Q: The target is a phosphopantetheine-binding protein from Sporomusaceae, or possibly one domain of it, and the binder is an 86-residue minibinder.

Target sequence: MTTTEKVNKIILELKKGKVTEAMLQPSAELVKDLHMDSLDMAELLVMAEDEFQVKISLEKVGDLKTLSDAVQYIDSLL

Starting design: SNGNFKLYFKSKNFIQYVQMIREAEKNLDLKALKELLKEVEEVLKSGKLPSPDEDFTEEEKREVWEEIRVVLKRKIKELKKKLAAQ

Predicted structure:
């Protein structure tokens, strides 16, 4: 699975019933468009570190605005 | 939520409450969520704002506790709706 596919799967599970596959556009804003609150972002961080076997910077989490930003950041760590 | 995730993820208090909230959600435990909210509201009312983290300003401590309250209120509302839908 690609990085995008893995991240999409995590978000679909976290936001089951509130986010659909159609909403997972690269330009979708995590907070505004995907309705991620601080709890959701914490879980995304944990699940992504486990899935990709990387350490994710807390400072970088604050800079991630779109789905594409998250995917690009993770790719830069692989 | 104010979106200050850098601050929230530095806070040991925030992370601890996230873990407790998720456990209560797993168990569909509305009472546990309400007890957590009561605890947070007592902290905010007291003004003492406990923090095990070094170098947090009083403003930063308050912002973290306020965010925890916001998350709890939202999750209580969501769980009530889920339980009503059965």
């Amino acid at each position: 699975m690609t990085t995008t596919e893995k991240v999409n799967k995590i978000i679909l599970e976290l936001k089951k019933g509130k986010v659909t596959e159609a909403m997972l556009q690269p330009s979708a804003e995590l907070v505004k468009d995907l309705h991620m609150d601080s709890l959701d972002m914490a879980e995304l961080l944990v699940m992504a570190e486990d899935e990709f076997q990387v350490k994710i910077s807390l400072e970088k989490v604050g800079d991630l605005k779109t789905l594409s930003d998250a995917v690009q950041y993770i790719d830069s760590l692989l | 939520s104010n979106g200050n995730f850098k601050l929230y993820f530095k806070s040991k208090n925030f992370i601890q409450y996230v873990q407790m909230i998720r456990e209560a959600e797993k168990n569909l435990d509305l009472k546990a969520l309400k007890e957590l909210l009561k605890e947070v509201e007592e902290v905010l009312k007291s003004g003492k704002l406990p923090s095990p983290d070094e170098d947090f300003t009083e403003e930063e401590k308050r912002e973290v506790w306020e965010e925890i309250r916001v998350v709890l209120k939202r999750k209580i509302k969501e769980l009530k709706k889920k339980l009503a839908a059965q």

How does this design sit on the target?

A: Binder helix 1 lays Phe5, Tyr8 and Phe9 across a patch that includes target Val31, Ser38, Met41 and Val61. From helix 2, Phe14 and Val18 meet target Ser38 and Leu39, and Arg22 forms a salt bridge with target Glu43. Helix 4 adds polar contacts and rests Val71 and Lys75 against target Leu39.

The structures and the effect of every change are computed predictions, not measurements. Each trial alters the working design, meaning the best one so far.

Q: What does P50D do, in a binder loop?

A: It is predicted to be harmless, with no clear benefit, and is not kept. Neither proline nor aspartate makes lasting contact with the target, which may be why trading a rigid ring for a negative charge matters so little.

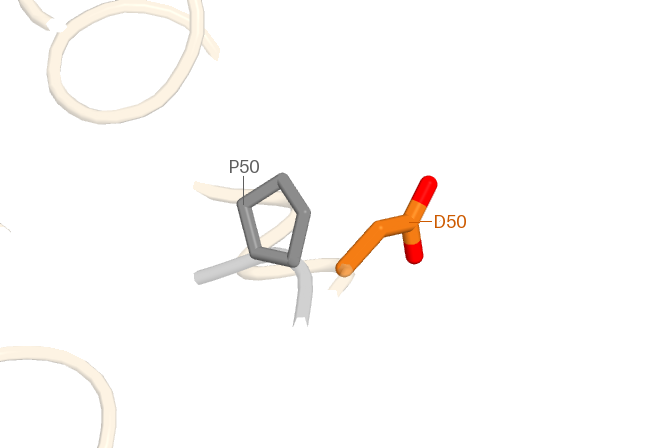
P50D, with the old side chain gray and the new one orange; target residues, blue in close-ups, are too distant to be drawn here. Each close-up shows one of several predicted models, with close polar atoms joined by dashes; the text goes by what most predictions agree on, which may be fewer bonds.

Q: What about F5Q, in helix 1?

A: Predicted affinity stays about level, so Phe5 remains. Its ring lies against target Val31, Ser38 and Met41, whereas polar glutamine keeps only Val31. Binder Lys6 and Tyr8 also lose contacts, but Phe9 gains target Ser38 and binder Ile21 reaches target Leu39, perhaps compensating.

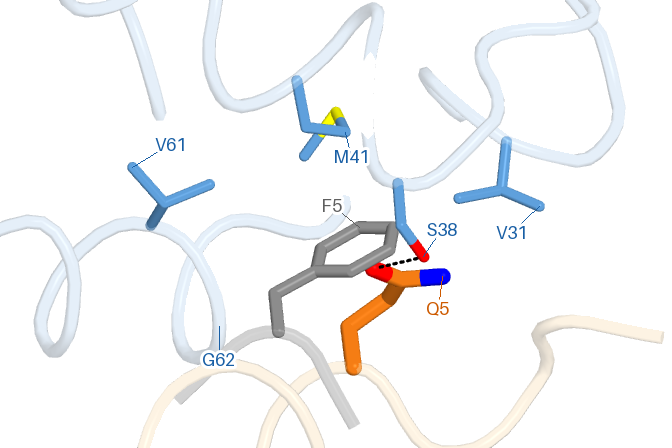
F5Q beside target Val31, Ser38, Met41, Val61 and Gly62.

Q: How does E67T, in helix 4, fare?

A: It is predicted to be harmful and is dropped. Binder Glu67 touches and hydrogen-bonds to target Ser38, while the threonine variant cannot be placed reliably on the target. The shorter side chain may be unable to reach that serine.

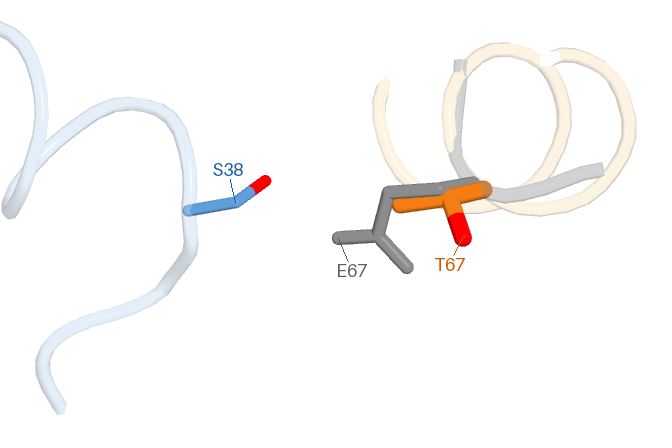
E67T laid onto the earlier design's pose, near target Ser38.

Q: And E25F, in helix 2?

A: Predicted affinity decreases sharply, so the starting sequence is still the working design. Binder Glu25 has no persistent target contact, yet with phenylalanine there the binding arrangement becomes uncertain. The contacts do not explain this loss.

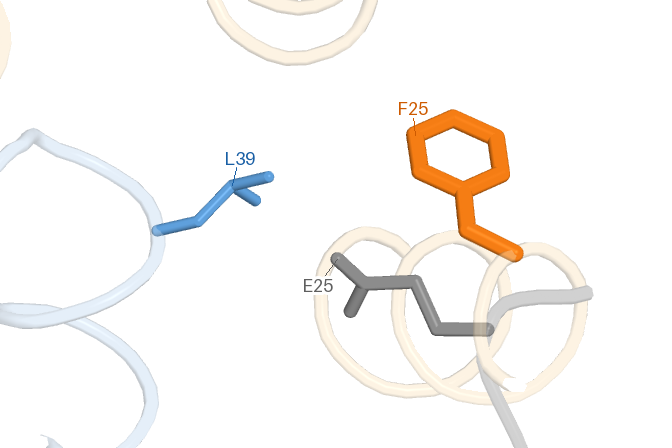
E25F shown with target Leu39.

Q: What happens with R22Y, also in helix 2?

A: It is predicted to boost binding greatly, and this variant becomes the working design. Arg22 pairs with target Glu43, whereas Tyr22 lies against target Val46, Met47 and Asp50 and hydrogen-bonds to Asp50. Tyrosine plausibly suits this mixed surface because its ring covers nonpolar side chains while its hydroxyl meets the acid.

The binder also shifts. Its Phe14 and Ile15 gain target Ala42 and its Val18 gains target Glu43, while some contacts, including binder Phe9 with target Leu58, disappear. Part of the benefit may come from this new seating.

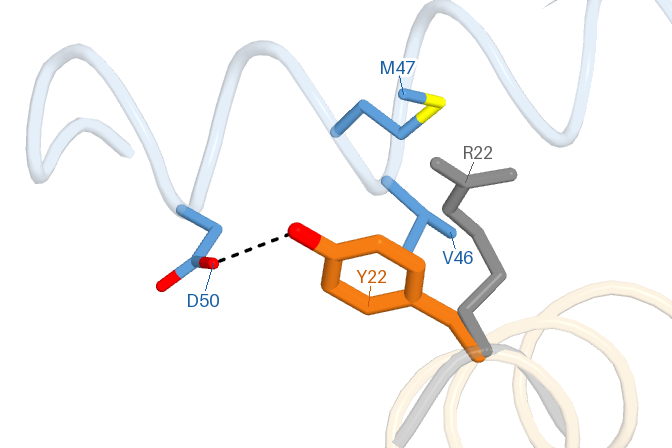
R22Y with target Val46, Met47 and Asp50, the old binder laid onto the new pose.

Q: With Tyr22 in place, what does F5L do?

A: This change is predicted to diminish binding greatly and is not kept. Binder Phe5 now spans target Asp37, Ser38 and Met41, but leucine reaches only Ser38. Helix 2 loses contacts too, although helix 4 gains some. Since glutamine is tolerated here in the starting design, the broad ring may matter more in the shifted pose.

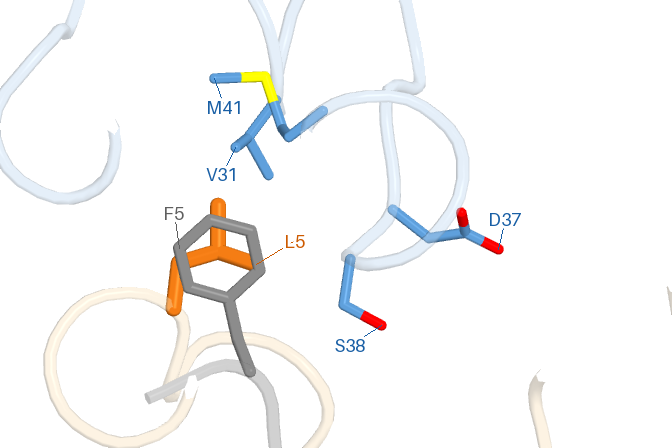
F5L among target Val31, Asp37, Ser38 and Met41.

Q: What comes of V18A, in helix 2?

A: Predicted affinity decreases steeply, so Val18 stays. Valine fits against target Ala42, Glu43 and Val46, while alanine only grazes target Leu39, Ala42 and Glu43. Binder Tyr22 also loses its hydrogen bond to target Asp50. The branched side chain probably fills space that helps seat the whole helix.

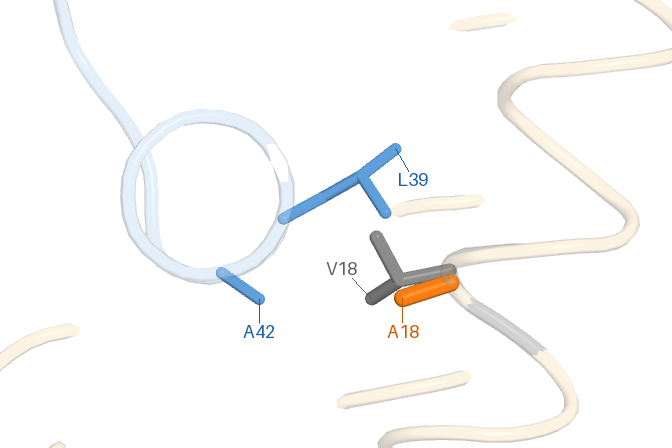
V18A with target Leu39 and Ala42, the old binder laid onto the new pose.

Q: How about F9M, in helix 1?

A: Predicted affinity increases markedly, and Met9 joins Tyr22 in the working design. Phenylalanine contacts target Met41, Ala42, Leu45 and Val61. Methionine keeps Met41 and Val61, gives up the others and adds target Ser38. A flexible nonpolar chain may follow this surface better than a rigid ring, so fit could count for more than bulk.

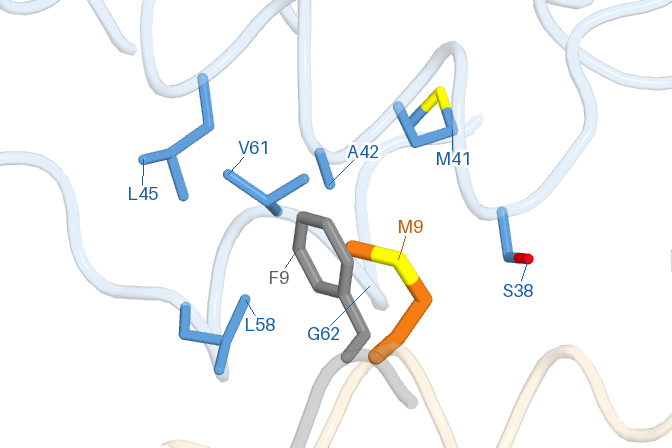
F9M amid target residues including Ser38, Met41, Ala42, Leu45 and Val61.

Q: What does I15Q do, in helix 2?

A: It is predicted to be very harmful and is set aside. Binder Ile15 covers a hydrophobic patch of target Ala42, Leu45 and Leu58, of which glutamine retains only Leu58. Binder Met9 also parts from target Val61. An amide is probably a poor match for side chains that offer it no hydrogen bonds.

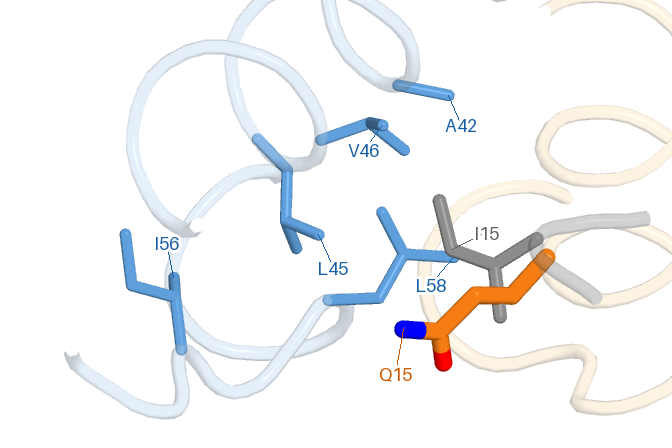
I15Q with target Ala42, Leu45, Val46, Ile56 and Leu58.

Q: And K26H, farther along that helix?

A: A large decrease in predicted affinity follows, so Lys26 is retained. Lysine forms a salt bridge with target Asp50, while histidine makes no sustained contact. Being shorter and mostly uncharged at neutral pH, histidine likely lacks both the reach and the charge for that pairing.

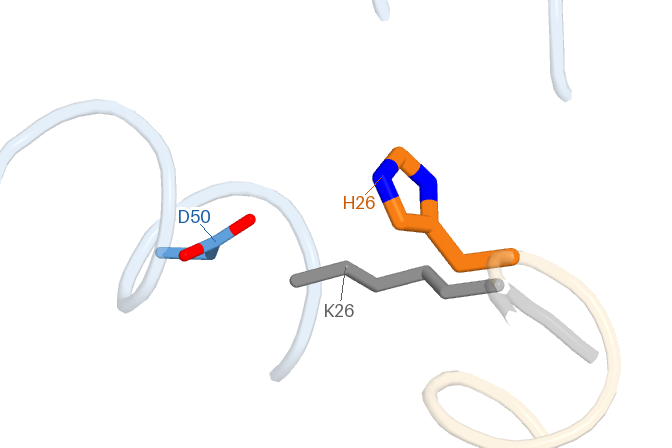
K26H beside target Asp50.

Q: How does the Y22E trial turn out?

A: The change is predicted to diminish binding severely, and Tyr22 stays. Tyrosine engages target Val46, Met47 and Asp50, but with glutamate no dependable arrangement emerges. Losing the ring and bringing a negative charge toward Asp50 could both contribute. Together with the arginine result, this suggests that the site prefers a neutral aromatic to either charge.

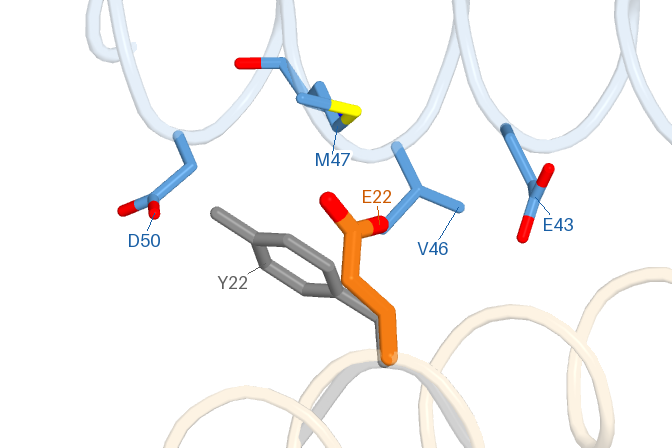
Y22E laid onto the earlier design's pose, with target Glu43, Val46, Met47 and Asp50.

Q: What about F5W, back in helix 1?

A: Tryptophan is predicted to be strongly harmful and is not adopted. It keeps target Ser38 and Met41 but loses the contacts Phe5 makes with target Val31 and Asp37, and binder Met9 leaves Ser38. With both smaller leucine and larger tryptophan disfavored once Tyr22 is present, the site appears to select for phenylalanine's shape.

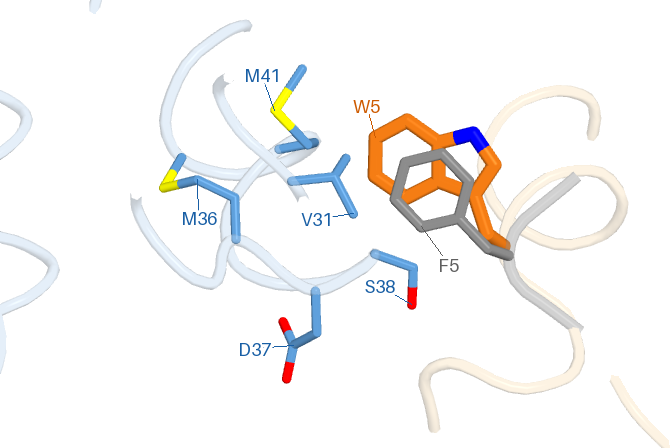
F5W among target Val31, Met36, Asp37, Ser38 and Met41.

Q: What is the effect of V71F, in helix 4?

A: Predicted affinity decreases greatly, leaving Val71 in place. Valine touches target Leu39, and phenylalanine extends to target Glu43 as well. Other contacts form, but binder Phe5 loses target Val31 and binder Met9 loses target Ser38. The ring may disturb the seating of helix 1, or shield the glutamate from water without offering it a partner.

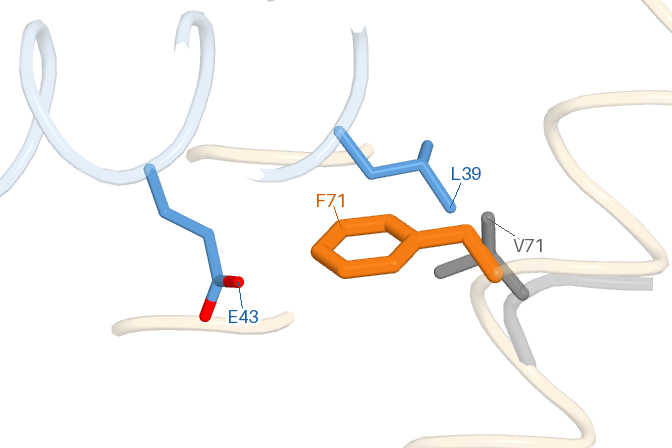
V71F with target Leu39 and Glu43.

Q: And V71W, at the same position?

A: It too is predicted to be very harmful, and valine stays. Tryptophan likewise adds target Glu43 to the Leu39 contact, and binder Phe5 again loses target Val31. The shared pattern suggests that extra bulk here costs fit elsewhere.

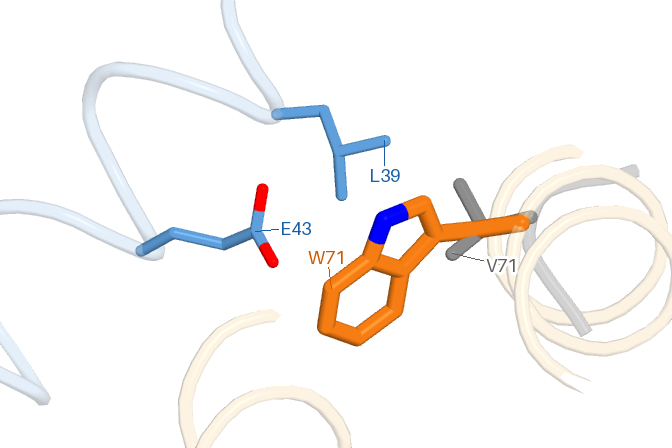
V71W with target Leu39 and Glu43.

Q: What does K10N do, in helix 1?

A: Predicted affinity is essentially unchanged, and the working design keeps Lys10. Lysine only brushes target Leu58, and asparagine has no regular partner, so there seems little to lose. Binder Met9 gains target Ala42 without evident benefit.

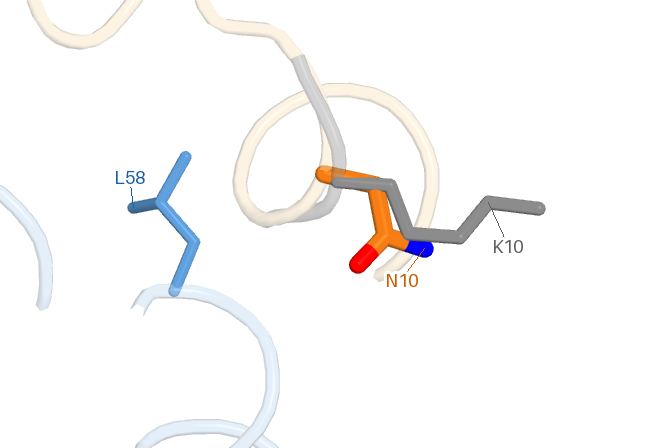
K10N near target Leu58.

Q: How does K75M fare, in helix 4?

A: It is predicted to diminish binding substantially and is discarded. In the working design, Lys75 forms a salt bridge with target Glu43, whereas methionine merely skims target Leu39 and Glu43. The side chains are similar in length, which points to the charge as the important feature. A new salt bridge between binder Arg74 and target Asp37 does not appear to make up for it.

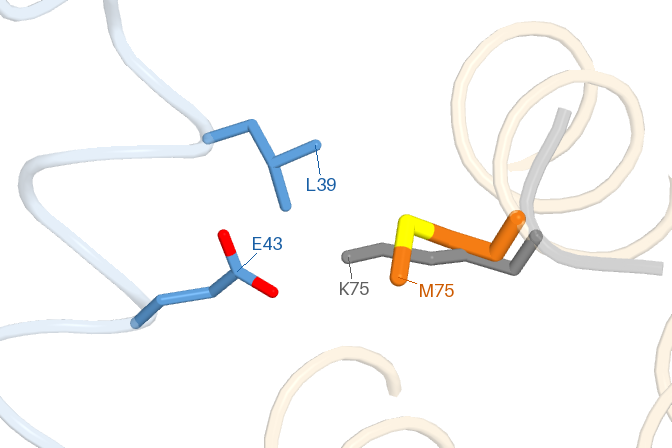
K75M beside target Leu39 and Glu43.

Q: What about S1F, in the binder's N-terminal loop?

A: That is predicted to be harmful, so Ser1 remains. Serine lightly touches target Asp37 and Ser38, while phenylalanine settles against Asp37. A nonpolar ring may be a poor neighbor for that acid, though the contacts give no firm explanation.

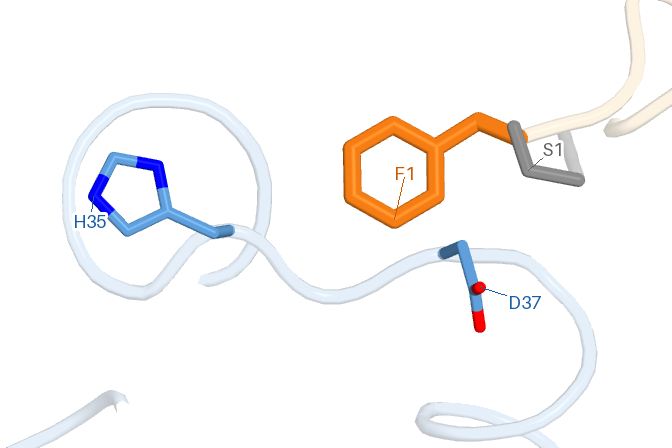
S1F with target His35 and Asp37.

Q: Which design ranks highest overall?

A: The one carrying R22Y and F9M, whose predicted affinity is far above the start's and whose interface is modelled with confidence.

Its sequence: SNGNFKLYMKSKNFIQYVQMIYEAEKNLDLKALKELLKEVEEVLKSGKLPSPDEDFTEEEKREVWEEIRVVLKRKIKELKKKLAAQ

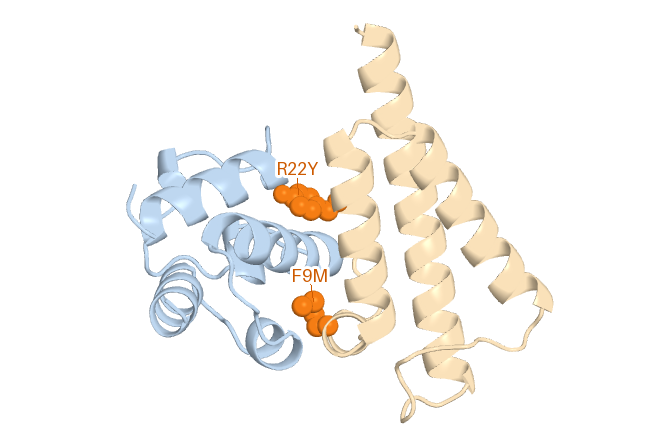
The whole final complex, with the target pale blue, the binder pale orange and the R22Y and F9M side chains as orange spheres.

Q: What does this target want from a binder?

A: The predictions favor a closely fitted nonpolar center. On binder helix 1, that means Phe5 over target Val31, Asp37, Ser38 and Met41, and flexible Met9 against target Met41 and Val61. On helix 2, Phe14 and the branched Ile15 and Val18 surround target Ala42 and cover nearby leucines, while Tyr22 supplies a ring for target Val46 and Met47 and a hydrogen bond for target Asp50. On helix 4, compact Val71 suits target Leu39.

Around that center, they favor long, positive side chains, with binder Lys26 meeting target Asp50 and binder Lys75 meeting target Glu43.

In the binder, they disfavor removing those charges, shrinking Val18, making Ile15 polar, placing an acid at position 22, or replacing Phe5 with leucine or tryptophan in this pose. Large aromatics at positions 1 and 71 are also predicted to be harmful, as are E25F and E67T in the starting design. Positions 10 and 50 tolerate the changes tried, with no predicted gain.